Side-chain replacements in a minibinder against a Methylobacterium bacteriophage protein

A phenylalanine on a helix, close to the edge of a β-strand, marked the site studied on this bacteriophage protein from Methylobacterium. Its partner was a 70-residue minibinder. All structures and outcomes were computed predictions, and none was measured in an assay.

The target sequence was: MTDVVPPIPFVWQGDGFRPATAHWQRIADKHYAIGEVRNLVPEEQRSKASHGHQFAEIGDAWRTLPEHLAERFPTAEALRKFALIKAGFATVTEHVCGSQAEAQRLATVIASLDPYSVTEVRRNVVRHLRAMSQSLRAMGRDDFQRSKQGCLEVVAEMIGVPATTLSANVGRAA

The starting binder sequence was: MSRKVRFVADVVEYDGRRKLMVERFDENGELQSITFFDIEDIDEVVVYEGDKVLTFRPKDMDKPKVVEVD

Backbone model:
Amino acid sequence: MTDVVPPIPFVWQGDGFRPATAHWQRIADKHYAIGEVRNLVPEEQRSKASHGHQFAEIGDAWRTLPEHLAERFPTAEALRKFALIKAGFATVTEHVCGSQAEAQRLATVIASLDPYSVTEVRRNVVRHLRAMSQSLRAMGRDDFQRSKQGCLEVVAEMIGVPATTLSANVGRAA
Amino acid sequence: MSRKVRFVADVVEYDGRRKLMVERFDENGELQSITFFDIEDIDEVVVYEGDKVLTFRPKDMDKPKVVEVD
Repeated sequence: MTDVVPPIPFVWQGDGFRPATAHWQRIADKHYAIGEVRNLVPEEQRSKASHGHQFAEIGDAWRTLPEHLAERFPTAEALRKFALIKAGFATVTEHVCGSQAEAQRLATVIASLDPYSVTEVRRNVVRHLRAMSQSLRAMGRDDFQRSKQGCLEVVAEMIGVPATTLSANVGRAA
Repeated sequence: MSRKVRFVADVVEYDGRRKLMVERFDENGELQSITFFDIEDIDEVVVYEGDKVLTFRPKDMDKPKVVEVD
């Protein structure tokens, strides 16, 4: 019977990584062989409460949006991705077209193909903005915390309340 | 109808400039994308959906305009 290997905390010792405790050393010994070569991918621990807290906060805000904003954001995911883009956590691609008419046509294509994107058209230039991923793999802990705060500040500004009000309201149902 | 593509166009302030914001909603009513058009020195913005051509004239807009396309 093959056990699933749990995530094992390792500590940098200056010349290598070792399991953080004798307990984790024993877990490693159970699952790895001496002399076996393995690739390691560092994964920083992200606070589970903070990650879940951000999704809860956006979900609560979305459920209680004023009517004029609720029409614009039919899902919590749409609100979250727009807030990320507005907060500056976006990847940007520029497309230089041969004319303004071509730029407007390209923006039409992008609008139909790329959900939750924001597109900016100026003269013959199209800027296509996509929200950065907030997954543990895509963001480090510091960037995740900054993106969380940025999203809350954007949403708070949209609805006219302090961002601390949104944090205090976590778990309140609409 | 919730089975048609819907566009909502409005003149807004975005990044310190007046722009035409056009939101595209799919047949399920979900927001697909938001496009901001610079409207300085232009009288109209043209948006395409398949063979359909939509024209918005920001100077004629005092409220959001909703257009549905089959």

In the starting model, binder residues 32 to 38, mostly in the third strand, formed backbone hydrogen bonds with the target between Tyr116 and Val121. This pairing placed binder Ile34 against the helical phenylalanine, target Phe82. The binder's second strand lay against target Arg72, and its fourth met the target helix bearing Gln104, Arg105 and Thr108.

The first variant, Met21→Tyr + Val46→Ser + Tyr48→Arg, was, in short, predicted to be far worse than the start. Binder Met21 had rested on target Arg72, the backbone of Val46 had bonded to target Gln104, and Tyr48 had packed and hydrogen-bonded with target Arg105 and Thr108. The variant could not be placed reliably. An arginine beside target Arg105 may have been repelled, but no single replacement could be blamed.

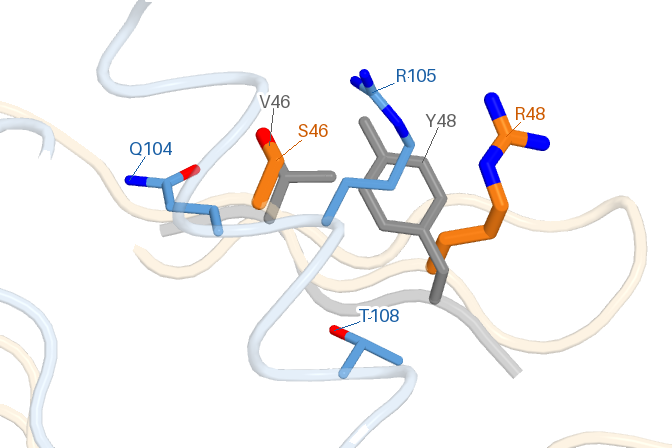
Binder Tyr48→Arg and Val46→Ser are shown with old side chains in gray, new ones in orange, and target Gln104, Arg105 and Thr108 in blue. These views use one predicted model apiece and draw its polar contacts as dashes; the discussion ignores those that don't recur across predictions.

Predicted affinity following Phe36→Glu turned out lower. The binder's ring had covered target Val118 while its backbone paired with target Thr119 and Val121. No dependable arrangement emerged for the glutamate variant, plausibly because a charged group is costly to bury against valine.

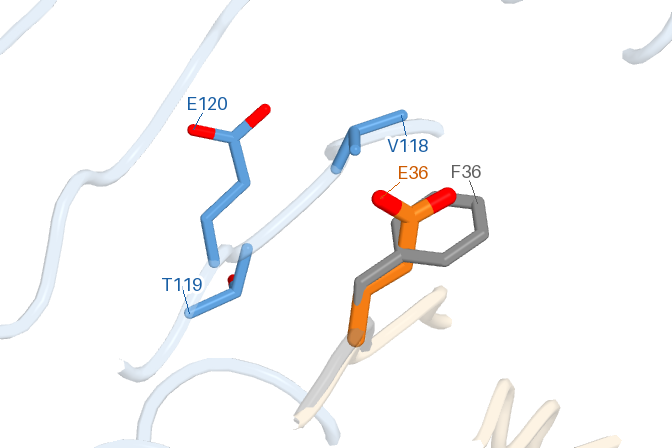
Binder Phe36→Glu is overlaid on the earlier pose beside target Val118, Thr119 and Glu120.

When Arg17→Trp + Ser33→Arg + Phe36→Leu was introduced, binding was predicted to weaken. The variant removed a possible repulsion between binder Arg17 and target Arg122, but also replaced the serine bonded to the backbone of target Ala111 and the ring on target Val118. Its placement was too uncertain for new contacts to explain the result.

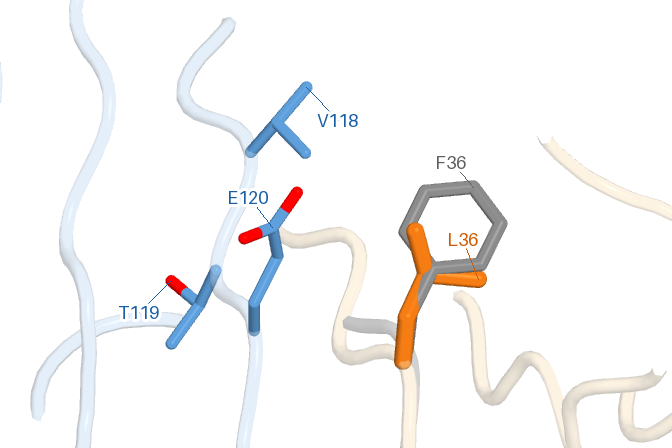
Binder Phe36→Leu is overlaid on the earlier pose beside target Val118, Thr119 and Glu120.

In a word, the prediction for Ile34→Arg + Val46→Lys was worse. Binder Ile34 had touched target Phe82 and paired with target Ser117 and Thr119, while Val46 had bonded through its backbone to target Gln104. No reliable complex was obtained. Exchanging two strand-favoring, β-branched residues for long cations may have disturbed the pairing, and the start remained the best design so far.

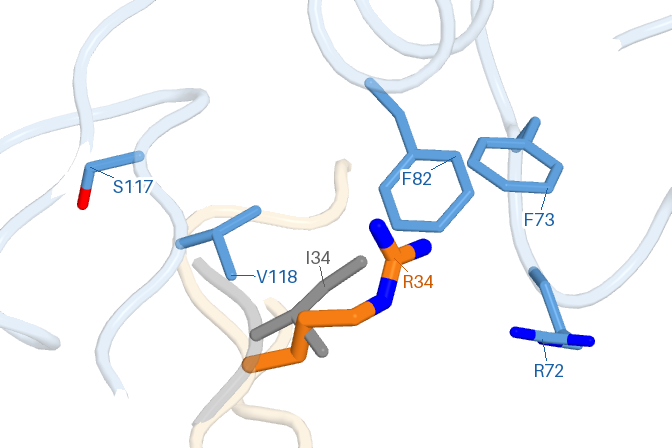
Binder Ile34→Arg is overlaid on the earlier pose among target Arg72, Phe73, Phe82 and Ser117.

Computed affinity following Asp10→Glu + Phe37→Tyr + Leu54→Ile turned out higher. Binder Tyr37 lay against target Gln104 and Val121, as the phenylalanine had, and positions 10 and 54, in the first and fifth strands, made no persistent target contact before or after. Binder Tyr48 lost its hydrogen bond to target Arg105. The contacts did not explain the gain, and all three replacements were carried forward.

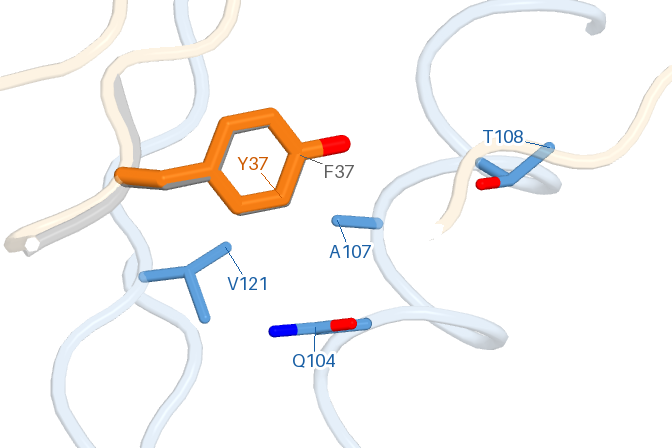
Binder Phe37→Tyr is shown near target Gln104, Ala107, Thr108 and Val121, with the old binder laid onto the new pose.

With Ser33→Val + Ile34→His + Tyr48→Trp added to that design, modelled binding weakened greatly. Binder Val33 still touched target Ala111 but lacked the hydroxyl that had bonded to its backbone. Binder His34 reached target Phe73 and Phe82 but lost the backbone pairing with Ser117, and binder Trp48 spread over the target helix without the former backbone bond to Thr108. Added packing apparently did not repay the lost hydrogen bonds.

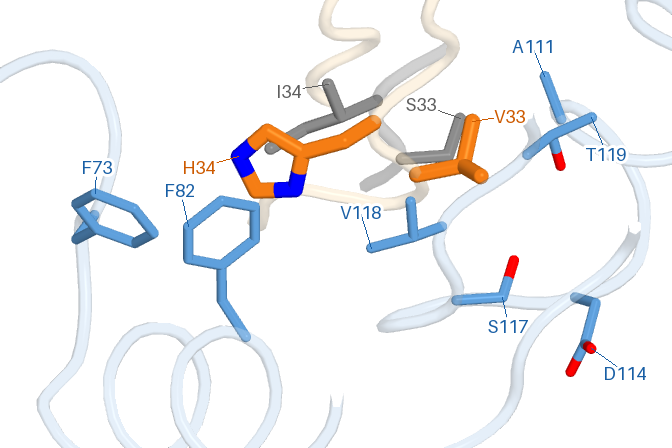
Binder Ile34→His and Ser33→Val are shown among target Phe73, Phe82, Ala111, Ser117 and Thr119.

The predicted effect of Asn28→Met was best summed up as neutral. This binder loop position had made no lasting contact, and methionine only grazed target Pro7 and Glu43, probably too lightly to matter. It was not retained.

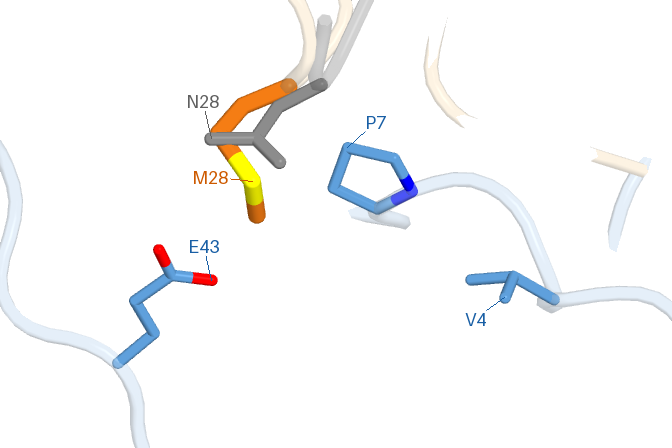
Binder Asn28→Met is shown near target Val4, Pro7 and Glu43.

Expected affinity following Gln32→Leu came out lower. In the best design so far, binder Gln32 had hydrogen-bonded to the backbone of target Ser112, packed against Ser112 and Pro115, and paired with Tyr116. Leucine merely brushed this part of the target, and binder Arg24 lost contact with target Ala111. A side chain unable to hydrogen-bond seemed poorly suited to the exposed backbone at this helix end.

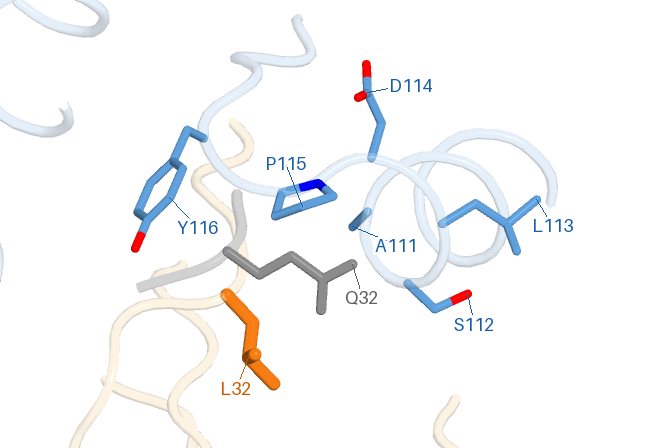
Binder Gln32→Leu is shown beside the target segment from Ala111 to Tyr116.

Once Asp15→Tyr was introduced, predicted binding weakened sharply. Binder Asp15, in the loop after the first strand, had formed a salt bridge with target Lys86, which tyrosine scarcely reached. The ion pair appeared to be worth more than relief from the nearby negative charge of target Glu120.

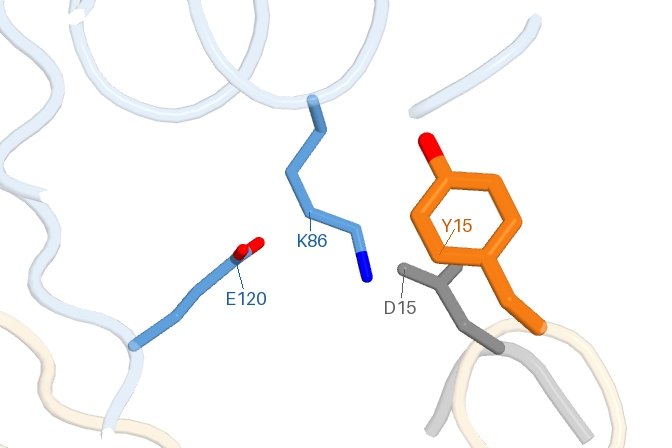
Binder Asp15→Tyr is shown with target Lys86 and Glu120.

Summed up in a word, the computed outcome of Arg17→Lys + Ile34→Arg was worse. Binder Arg17 had sat near target Arg122, whereas the lysine had no regular partner. Binder Arg34 lay against target Phe73 and Phe82 but lost the backbone bond to Ser117. The binder shifted, giving up its salt bridge to target Lys86 and the packing of its Met21 and Arg24 on target Arg72 and Ala111. A charge among aromatic rings may have caused the shift, although Arg34 was never tested alone.

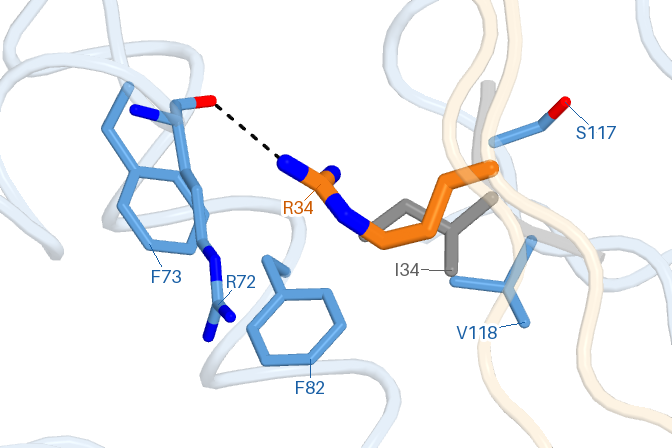
Binder Ile34→Arg is shown among target Arg72, Phe73, Phe82 and Ser117.

Modelled affinity following Gln32→His turned out higher. The binder's histidine bonded to the backbone of target Ala111 instead of Ser112, kept the other contacts with target Ser112, Pro115 and Tyr116, and added packing against Asp114. Binder Leu31 also reached target Phe82. Binder Arg24 left target Ala111, as it had with Leu32, so that loss did not distinguish the two outcomes. The imidazole probably suited the site by combining a hydrogen-bond donor with a flat surface, and it was carried forward.

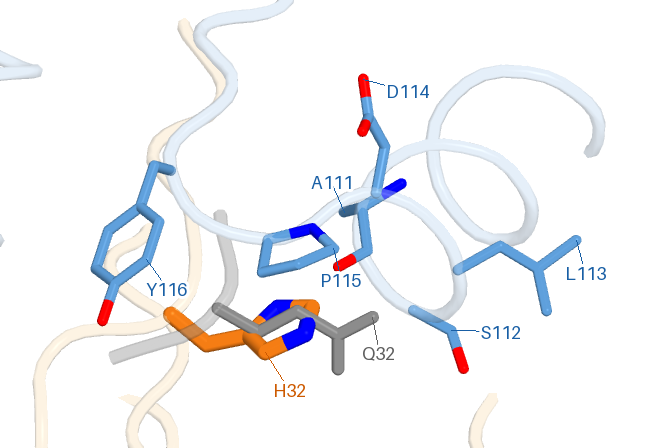
Binder Gln32→His is shown beside the target segment from Ala111 to Tyr116.

When Ile42→Arg + Val46→Leu was introduced, binding was expected to weaken. Binder Ile42, in a loop, had leaned on target Gln100, whereas arginine packed and hydrogen-bonded with target Gln104. Binder Leu46 kept the backbone bond to that glutamine, but binder Tyr37 lost its contact there. The arginine may have competed with the tyrosine, a cost apparently not offset by a new bond from binder Tyr14 to target Glu120.

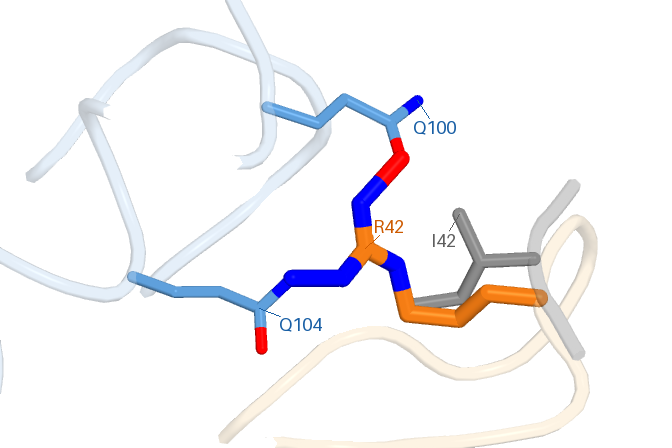
Binder Ile42→Arg is shown with target Gln100 and Gln104.

For Ile34→Met + Val46→Asn, the one-word prediction was better. Binder Met34 preserved the contact with target Phe82 and the pairing with Ser117 and Thr119, and it also reached target Arg72. Binder Asn46 made the same backbone bond to target Gln104 as valine. Elsewhere, binder Tyr14 engaged target Glu120 and binder Phe25 met target Pro74, while binder Glu23 lost its salt bridge to target Arg72 and binder Leu31 left target Arg72 and Phe82. Flexible, nonpolar methionine may have filled the site without straining the strand, but its share was not isolated. Both replacements were kept.

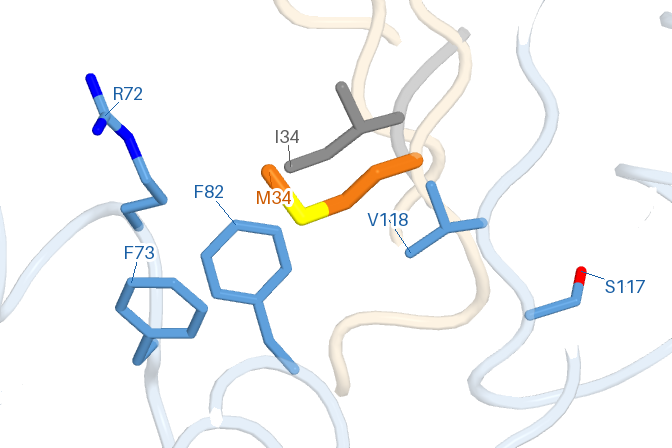
Binder Ile34→Met is shown among target Arg72, Phe73, Phe82 and Ser117.

Predicted affinity following Glu10→Phe + Asp15→Phe turned out much lower. In the best design so far, these binder acids had formed salt bridges with target Arg72 and Lys86, respectively. The rings touched the same partners, with Phe10 also meeting target Glu71, but offered no countercharge. Binder Tyr14 and His32 also lost contact with target Glu120 and Asp114. Nonpolar packing seemed a poor substitute for the ion pairs.

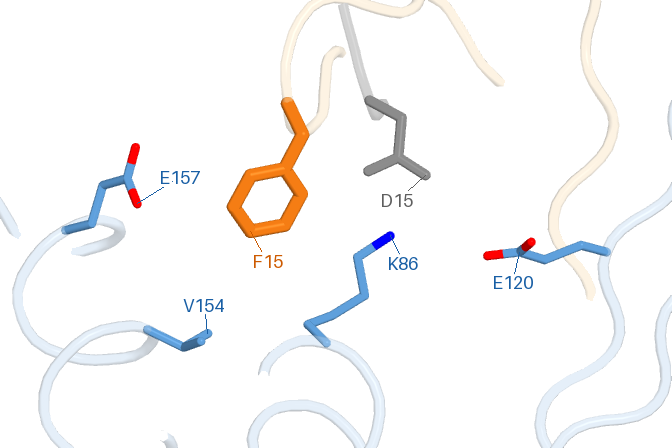
Binder Asp15→Phe is shown with target Lys86, Glu120, Val154 and Glu157.

With Asp15→Trp + Ser33→Asp + Glu44→His introduced, computed binding weakened greatly. Binder Trp15 only skimmed target Lys86, forfeiting the salt bridge. Binder Asp33 stayed against target Ala111, but both it and His32 lacked the earlier hydrogen bonds to that backbone, perhaps because a carboxylate cannot donate to a carbonyl. Binder position 44 remained at the fringe of target Gln104. New bonds from binder Glu23 and Arg24 to target Arg72 and Thr108 evidently did not compensate.

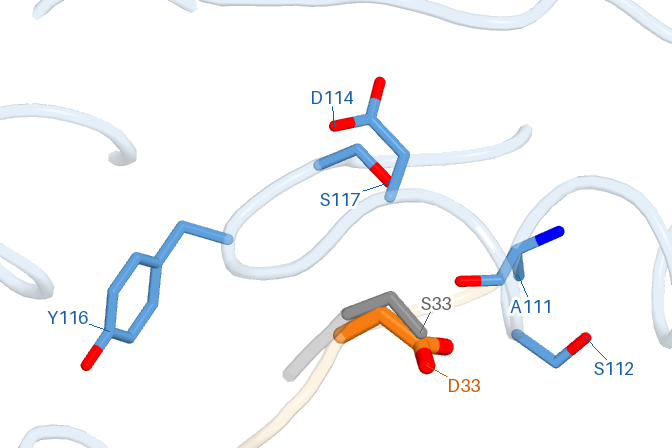
Binder Ser33→Asp is shown among target Ala111, Ser112, Asp114, Tyr116 and Ser117.

The best design overall carried Asp10→Glu + Gln32→His + Ile34→Met + Phe37→Tyr + Val46→Asn + Leu54→Ile. It was predicted to bind far better than the start, and its interface was modelled with confidence.

Its sequence was: MSRKVRFVAEVVEYDGRRKLMVERFDENGELHSMTFYDIEDIDEVNVYEGDKVITFRPKDMDKPKVVEVD

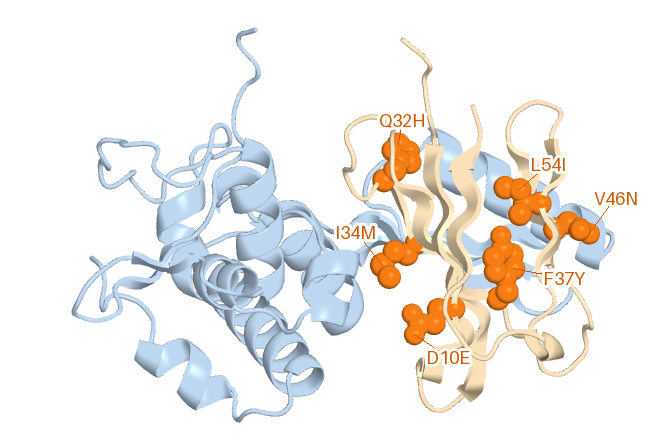
The final complex is shown with the target in pale blue, the binder in pale orange, and side chains that differ from the start as orange spheres.

Taken together, the predictions favored a binder strand paired with the target from Tyr116 to Val121. Along that strand they preferred histidine at position 32 and serine at 33, both bonded to the backbone of target Ala111, and nonpolar methionine at 34 and phenylalanine at 36 against target Phe82. On one flank, the favored design set binder Tyr37, Ile42 and Tyr48 against the target helix from Gln100 to Thr108. Acids at binder positions 10, 15, 38 and 41 paired with target Arg72, Lys86, Arg122 and Arg123, respectively.

The evidence was most direct at binder positions 15, 32 and 36, where single replacements argued against tyrosine, leucine and glutamate, respectively, and every variant with an aromatic residue at 15 fared far worse. Combined replacements suggested, less firmly, avoiding the loss of serine at 33, arginine or histidine at 34, and arginine at 42 or 48. In general, the predictions favored extra packing where the strand pairing, the hydrogen bonds at the helix end and the salt bridge to target Lys86 all survived.